Side-chain swaps in a nanobody against a DUF4286 domain-containing protein

Target, a DUF4286 domain-containing protein: MIIYNVTINIDDSVHDKWVNWMKTKHIDDVLATGLFHKAKMIKVLVEEEMGGTTYSIQYFTDSKQKLEDYYTYHAPRLREEGARMFGDKMLAFRTELEVLDEFFTRKN

Starting nanobody: QLQLVESGGGLVQAGGSLRLSCTASGSTGEMGWFRQGPGKEREFVAVIDRSGSVIYYVDSVKGRFTISRDNAKNTLYLQMNSLKSEDTAVYYCVVGSAGNIFYIYWGKGTRVTVSS

All structures and outcomes here come from computation, and none was measured.

1. The first mutant changed the nanobody's isoleucine 101 to threonine and tyrosine 103 to tryptophan. Ile101 had rested against target Asn5, Thr95 and Leu97, its backbone hydrogen-bonded to Thr7, while Tyr103 touched target Val46. Predicted binding dropped, so the start remained the working design. The mutant could not be placed reliably, but threonine may have been too polar beside target Leu97.

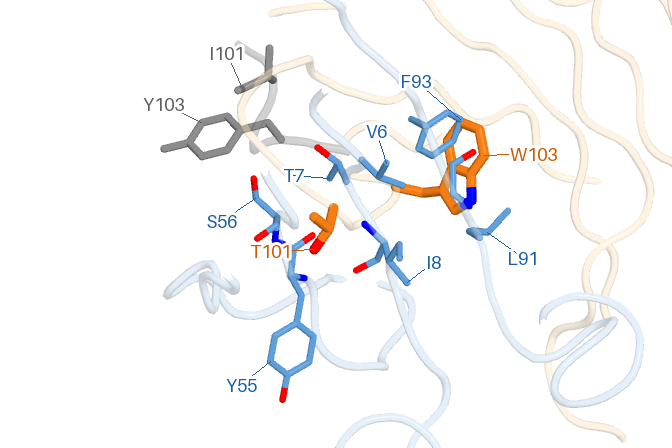
Isoleucine 101 to threonine and tyrosine 103 to tryptophan, overlaid on the earlier pose near target Thr7, Ser56 and Phe93, with old side chains gray, new ones orange and target residues blue. In every panel, a dashed line is a polar contact in that particular model; some don't hold up in repeat predictions, and the text doesn't count them.

2. Glutamate 30 to tryptophan was paired with valine 95 to leucine. Glu30 had lain against target Phe93 and Arg94, hydrogen-bonding to the latter's backbone, and Val95 only grazed Phe93. Modelled binding moved downward relative to the working design. No dependable pose emerged, though tryptophan plausibly forfeited the hydrogen bond that a carboxylate can accept.

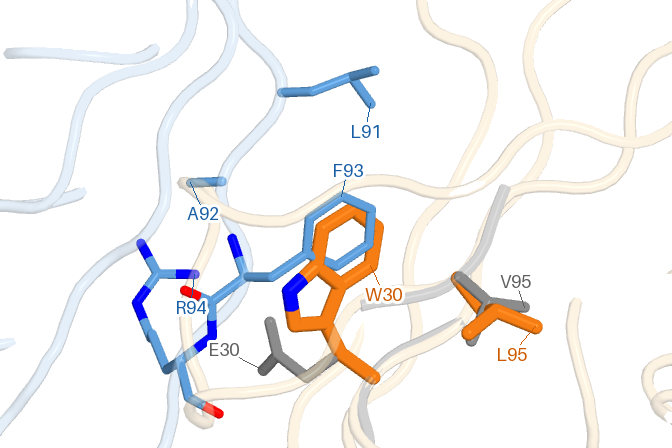
Glutamate 30 to tryptophan and valine 95 to leucine, overlaid on the earlier pose near target Phe93 and Arg94.

3. Next came glycine 96 to serine and isoleucine 104 to proline. Gly96 had brushed target Phe93, whereas Ile104 sat across the target's strand residues Thr7, Asn9 and Phe93. In the prediction, the pair appeared to compromise binding. The new contacts were uncertain, but proline could have distorted the backbone and covered less of those strands.

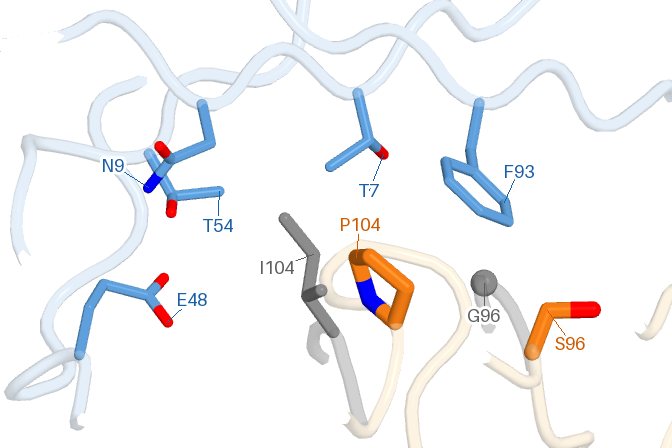
Isoleucine 104 to proline and glycine 96 to serine, with target Thr7, Asn9 and Phe93.

4. This mutant combined glutamate 30 to tyrosine with valine 47 to phenylalanine. Both original residues had touched target Phe93, with Glu30 also bonded to the target's Arg94 backbone. According to the structural model, the swaps decreased binding. There was no trustworthy pose to inspect, but two added rings may have crowded Phe93.

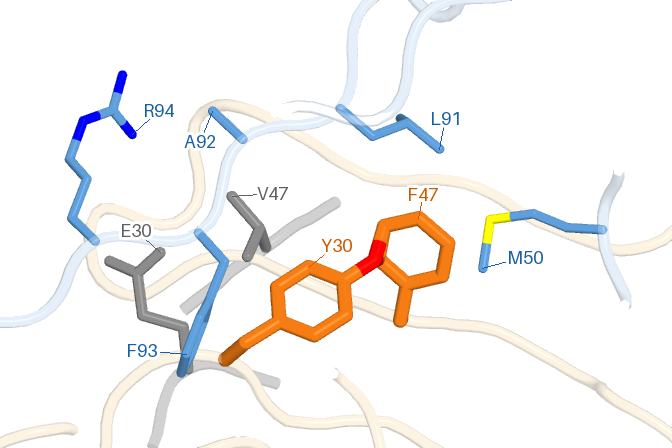
Glutamate 30 to tyrosine and valine 47 to phenylalanine, with target Leu91, Phe93 and Arg94.

5. Isoleucine 101 to valine went in with isoleucine 104 to valine. The former isoleucine had covered target Asn5, Thr95 and Leu97, the latter Thr7, Asn9 and Phe93. Computed binding fell, and the binder's placement became doubtful. Each swap removed just one carbon, suggesting that at least one site was sensitive to exact shape.

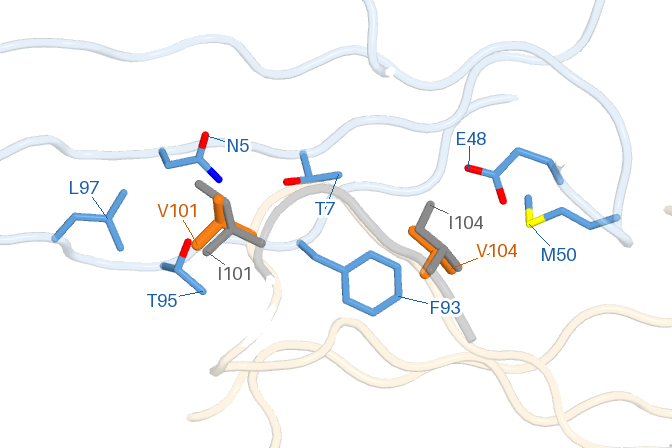
Isoleucines 101 and 104 to valine, with target Asn5, Thr7, Phe93 and Leu97.

6. Valine 94 to aspartate accompanied phenylalanine 102 to asparagine. Val94 had nestled against target Leu91 and Phe93, and Phe102 against target Val44 and Ser56. Per the model, binding moved sharply downward, with no reliable pose. Burying a charge against hydrophobic residues was probably costly, although losing the ring at 102 could also have contributed.

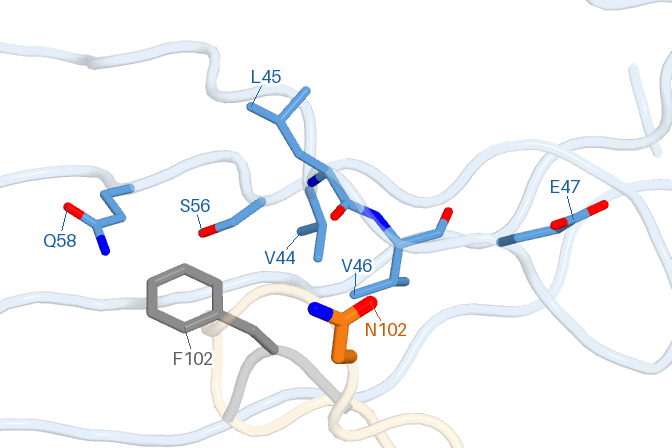
Phenylalanine 102 to asparagine, overlaid on the earlier pose near target Val44 and Ser56.

7. The swaps here were tyrosine 56 to threonine and isoleucine 104 to tyrosine. Tyr56 had leaned on and hydrogen-bonded to Arg79 in a target helix, while Ile104 met target Thr7, Asn9 and Phe93. The combination appeared to weaken predicted binding. The complex was unresolved, but threonine may have fallen short of Arg79, or tyrosine may have overfilled the site at 104.

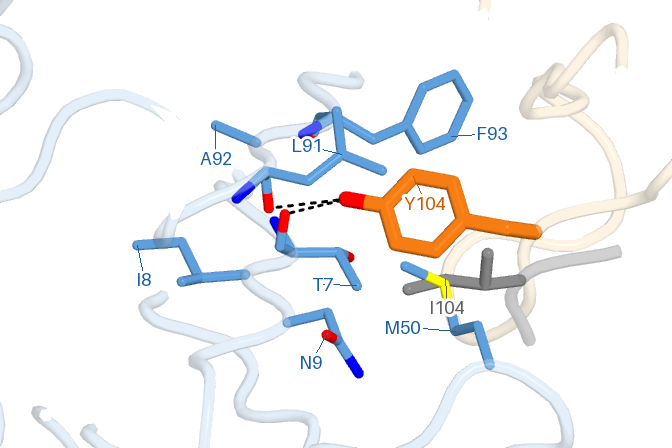
Isoleucine 104 to tyrosine, with target Thr7, Asn9, Leu91 and Phe93.

8. Isoleucine 101 to tryptophan was tried with isoleucine 104 to serine. Both isoleucines had lain on the target's strands, Ile101 reaching Leu97 and Ile104 reaching Phe93. The model showed a large decrease in binding and settled on no clear pose. Excess bulk at 101 and lost hydrophobic cover at 104 were both plausible causes.

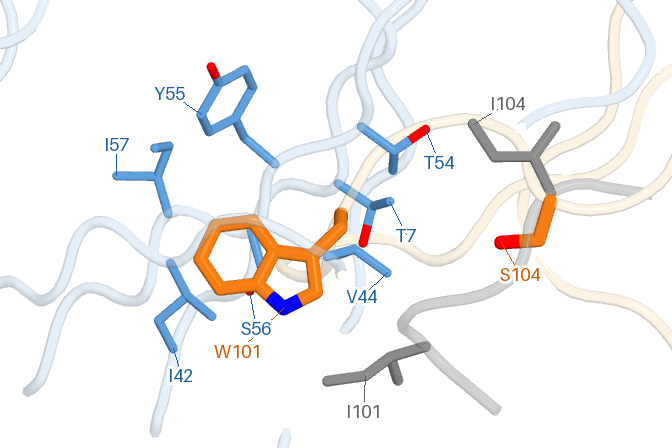
Isoleucine 101 to tryptophan and isoleucine 104 to serine, overlaid on the earlier pose near target Thr7, Val44 and Ser56.

9. Glutamate 30 to tryptophan was now joined by isoleucine 104 to glutamine, replacing two residues that had touched target Phe93. Expected binding dropped steeply, leaving the contacts undetermined. Mutant 2 had carried the same tryptophan and lost less, which suggested that a polar amide at 104 was harder to accommodate than leucine at 95.

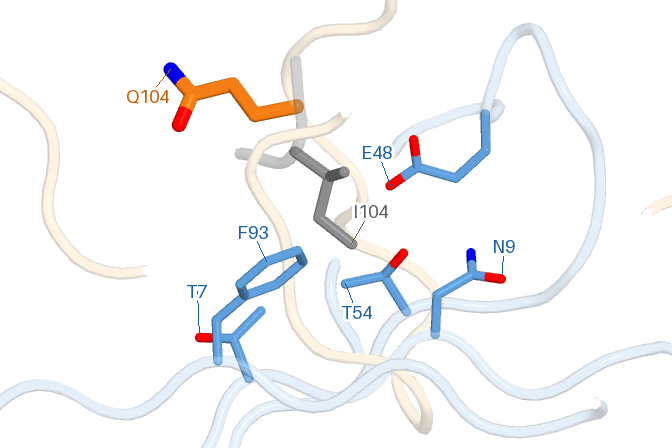
Isoleucine 104 to glutamine, overlaid on the earlier pose near target Thr7, Asn9 and Phe93.

10. Phenylalanine 102 to serine came with isoleucine 104 to tyrosine. Phe102 had covered target Val44 and Ser56, and Ile104 target Thr7, Asn9 and Phe93. Modelled binding moved far below that of the working design, without a credible pose. The loss exceeded that of mutant 7, which shared Tyr104, so position 102 probably needed more hydrophobic bulk than serine offered.

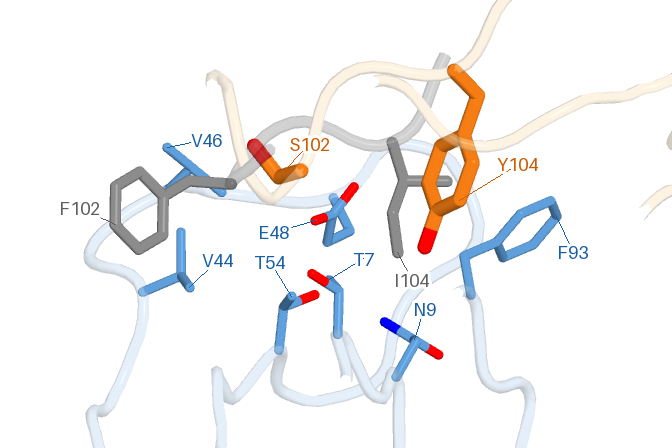
Isoleucine 104 to tyrosine and phenylalanine 102 to serine, with target Thr7, Asn9, Val44 and Phe93.

11. Valine 95 to alanine was combined with isoleucine 104 to arginine. Val95 had scarcely reached target Phe93, while Ile104 contacted it along with Thr7 and Asn9. The pair appeared to compromise computed binding severely. No firm placement was found, but a long, charged side chain likely suited the site at 104 poorly.

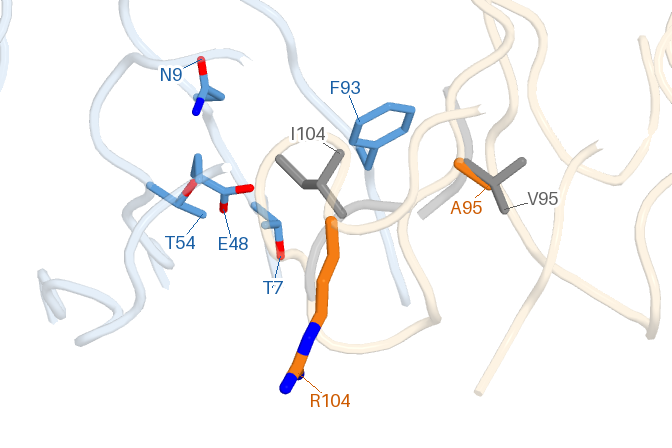
Isoleucine 104 to arginine and valine 95 to alanine, overlaid on the earlier pose near target Thr7, Glu48 and Phe93.

12. This mutant carried glutamate 30 to phenylalanine and valine 54 to histidine. Glu30 had engaged target Phe93 and Arg94, and Val54 just skimmed target Arg79. According to the model, binding decreased, and the pose was unreliable. Every aromatic tried at 30 had accompanied a loss, consistent with a preference for a carboxylate, though none was tested alone.

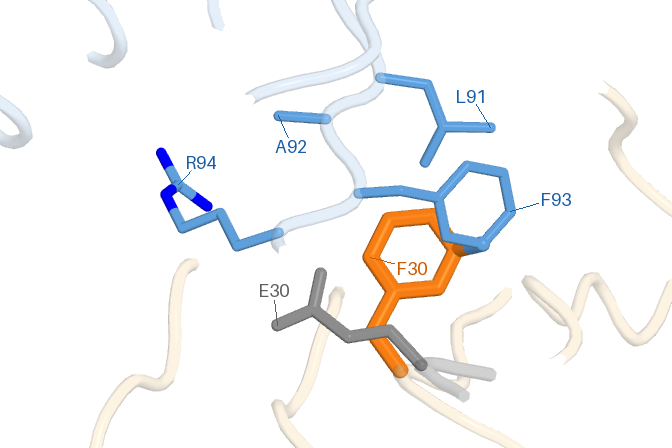
Glutamate 30 to phenylalanine, with target Leu91, Phe93 and Arg94.

13. Tyrosine 56 to tryptophan was paired with alanine 98 to tyrosine. Tyr56 had touched and hydrogen-bonded to target Arg79, while Ala98 had no consistent partner. Predicted binding rose, and this became the working design. Trp56 lay against Arg79 without the hydrogen bond, and Tyr98 made no lasting contact. Elsewhere, binder Phe34 picked up target Met50, and binder Tyr103 left target Val46. The broader indole may have offered better packing, but the contacts did not clearly explain the gain.

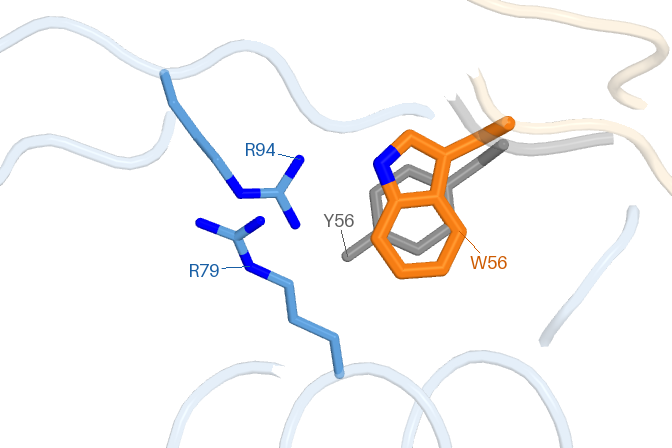
Tyrosine 56 to tryptophan, with target Arg79 and Arg94.

14. Onto that design went glutamate 30 to aspartate and isoleucine 101 to proline. Glu30 had touched target Phe93 and bonded to the Arg94 backbone. Ile101 had met target Asn5, Thr95 and Leu97, with a backbone hydrogen bond to Thr7. Per the model, binding moved strongly upward, and both swaps were kept. Asp30 preserved both interactions, and Pro101 gave up only Asn5. With no contacts added, a shorter acid or a stiffer loop may have made the bound shape easier to adopt.

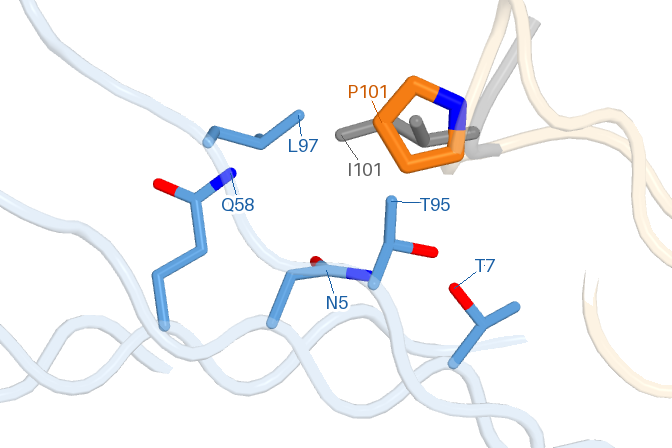
Isoleucine 101 to proline, with target Asn5, Thr7, Thr95 and Leu97.

15. Valine 94 to serine was tested with isoleucine 104 to leucine. In the working design, Val94 sat against target Leu91 and Phe93, and Ile104 against target Thr7 and Leu91. The swaps appeared to damage predicted binding badly and were dropped. The new contacts could not be established. As in mutant 6, a polar residue at 94 may have spoiled hydrophobic packing, though leucine's different branching could also have mattered.

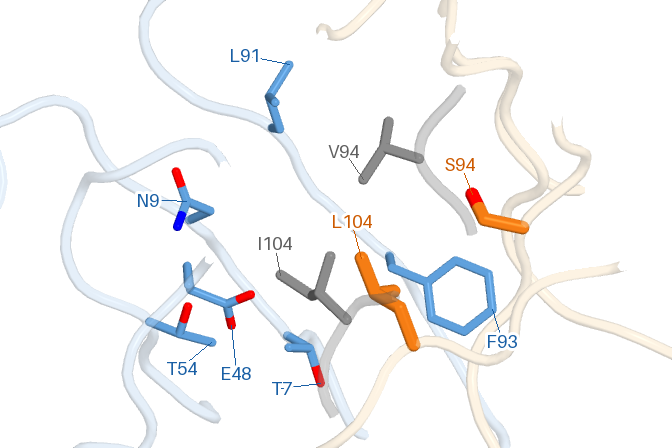
Isoleucine 104 to leucine and valine 94 to serine, with target Thr7, Leu91 and Phe93.

16. Glycine 32 to methionine came with valine 47 to phenylalanine. Gly32 had only glanced off target Phe93, while Val47 rested on it. Modelled binding decreased, so the working design stood. Met32 reached target Leu91 and Phe93, but Phe47 merely grazed target Ala92. Binder Phe34 traded target Met50 for Leu91, and binder Phe44 and Tyr98 gained hydrogen bonds to target Asp88 and Glu96, respectively. Binder Arg42 lost its bond to target Asn9, and binder Glu41 moved away from the like-charged target Asp11. The added bulk may have shifted the binder into a poorer overall fit despite the new contacts.

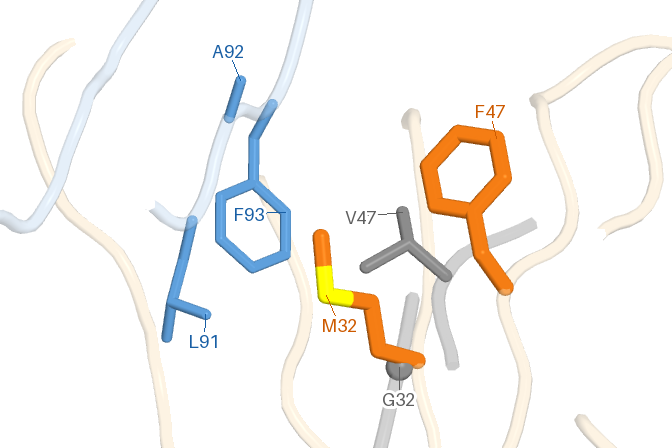
Glycine 32 to methionine and valine 47 to phenylalanine, with target Leu91, Ala92 and Phe93.

17. Glycine 29 to tyrosine was combined with phenylalanine 102 to leucine. Gly29 had lacked a regular partner, and Phe102 had covered target Val44 and Ser56. Computed binding rose, and both swaps were adopted. Tyr29 lay along target Phe93, Arg94 and Thr95, while Leu102 kept Ser56, left Val44 and formed a backbone hydrogen bond to target Thr7. Binder Phe44 gained target Asn9, and binder Pro101 lost target Thr95. Either the added strand coverage or the new bond could have accounted for the gain.

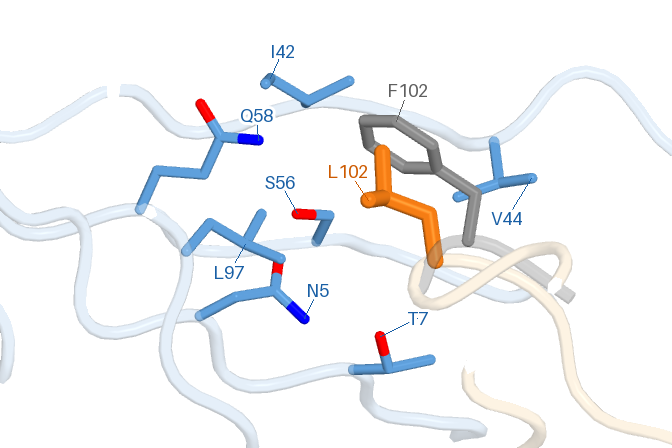
Phenylalanine 102 to leucine, with target Thr7, Val44 and Ser56.

The best design was mutant 17, carrying Tyr29, Asp30, Trp56, Tyr98, Pro101 and Leu102. Its interface was modelled with confidence, and its predicted binding was far better than the start's.

Its sequence: QLQLVESGGGLVQAGGSLRLSCTASGSTYDMGWFRQGPGKEREFVAVIDRSGSVIWYVDSVKGRFTISRDNAKNTLYLQMNSLKSEDTAVYYCVVGSYGNPLYIYWGKGTRVTVSS

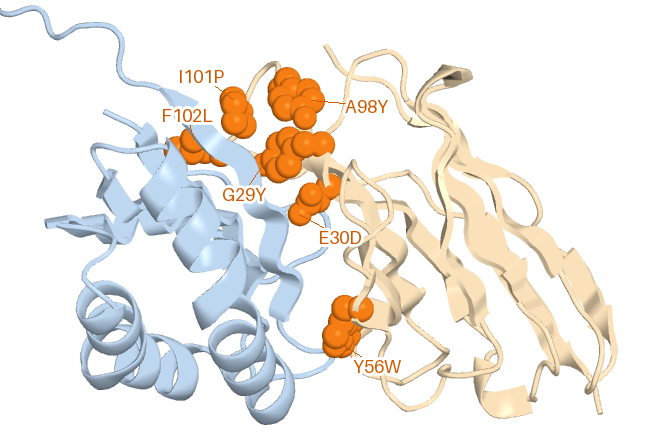
The whole final complex, with the target pale blue, the binder pale orange and side chains that differ from the start as orange spheres.

For this target, the predictions favored compact hydrophobic side chains on the strands: binder Val47 and Val94 around target Phe93, and Ile104 across target Thr7, Asn9, Thr54 and Leu91. They also favored a carboxylate at binder position 30 facing the target's Arg94 backbone, a tyrosine at 29, and proline and leucine at 101 and 102, whose backbones both bonded to target Thr7. A large aromatic suited binder position 56, although Trp56 ended up on target Gly87 and Asp88 instead of Arg79. Binder Arg42, Phe44 and Trp106 were never varied, but supplied a salt bridge to target Asp11, packing along target Asp88 to Leu91, and a hydrogen bond to target Glu48, respectively.

On the binder, the predictions disfavored aromatics at 30, phenylalanine at 47, polar residues at 94 or 102, and every replacement tried for Ile104, even valine and leucine. Because all swaps came in pairs, each of these single-position preferences remains an inference.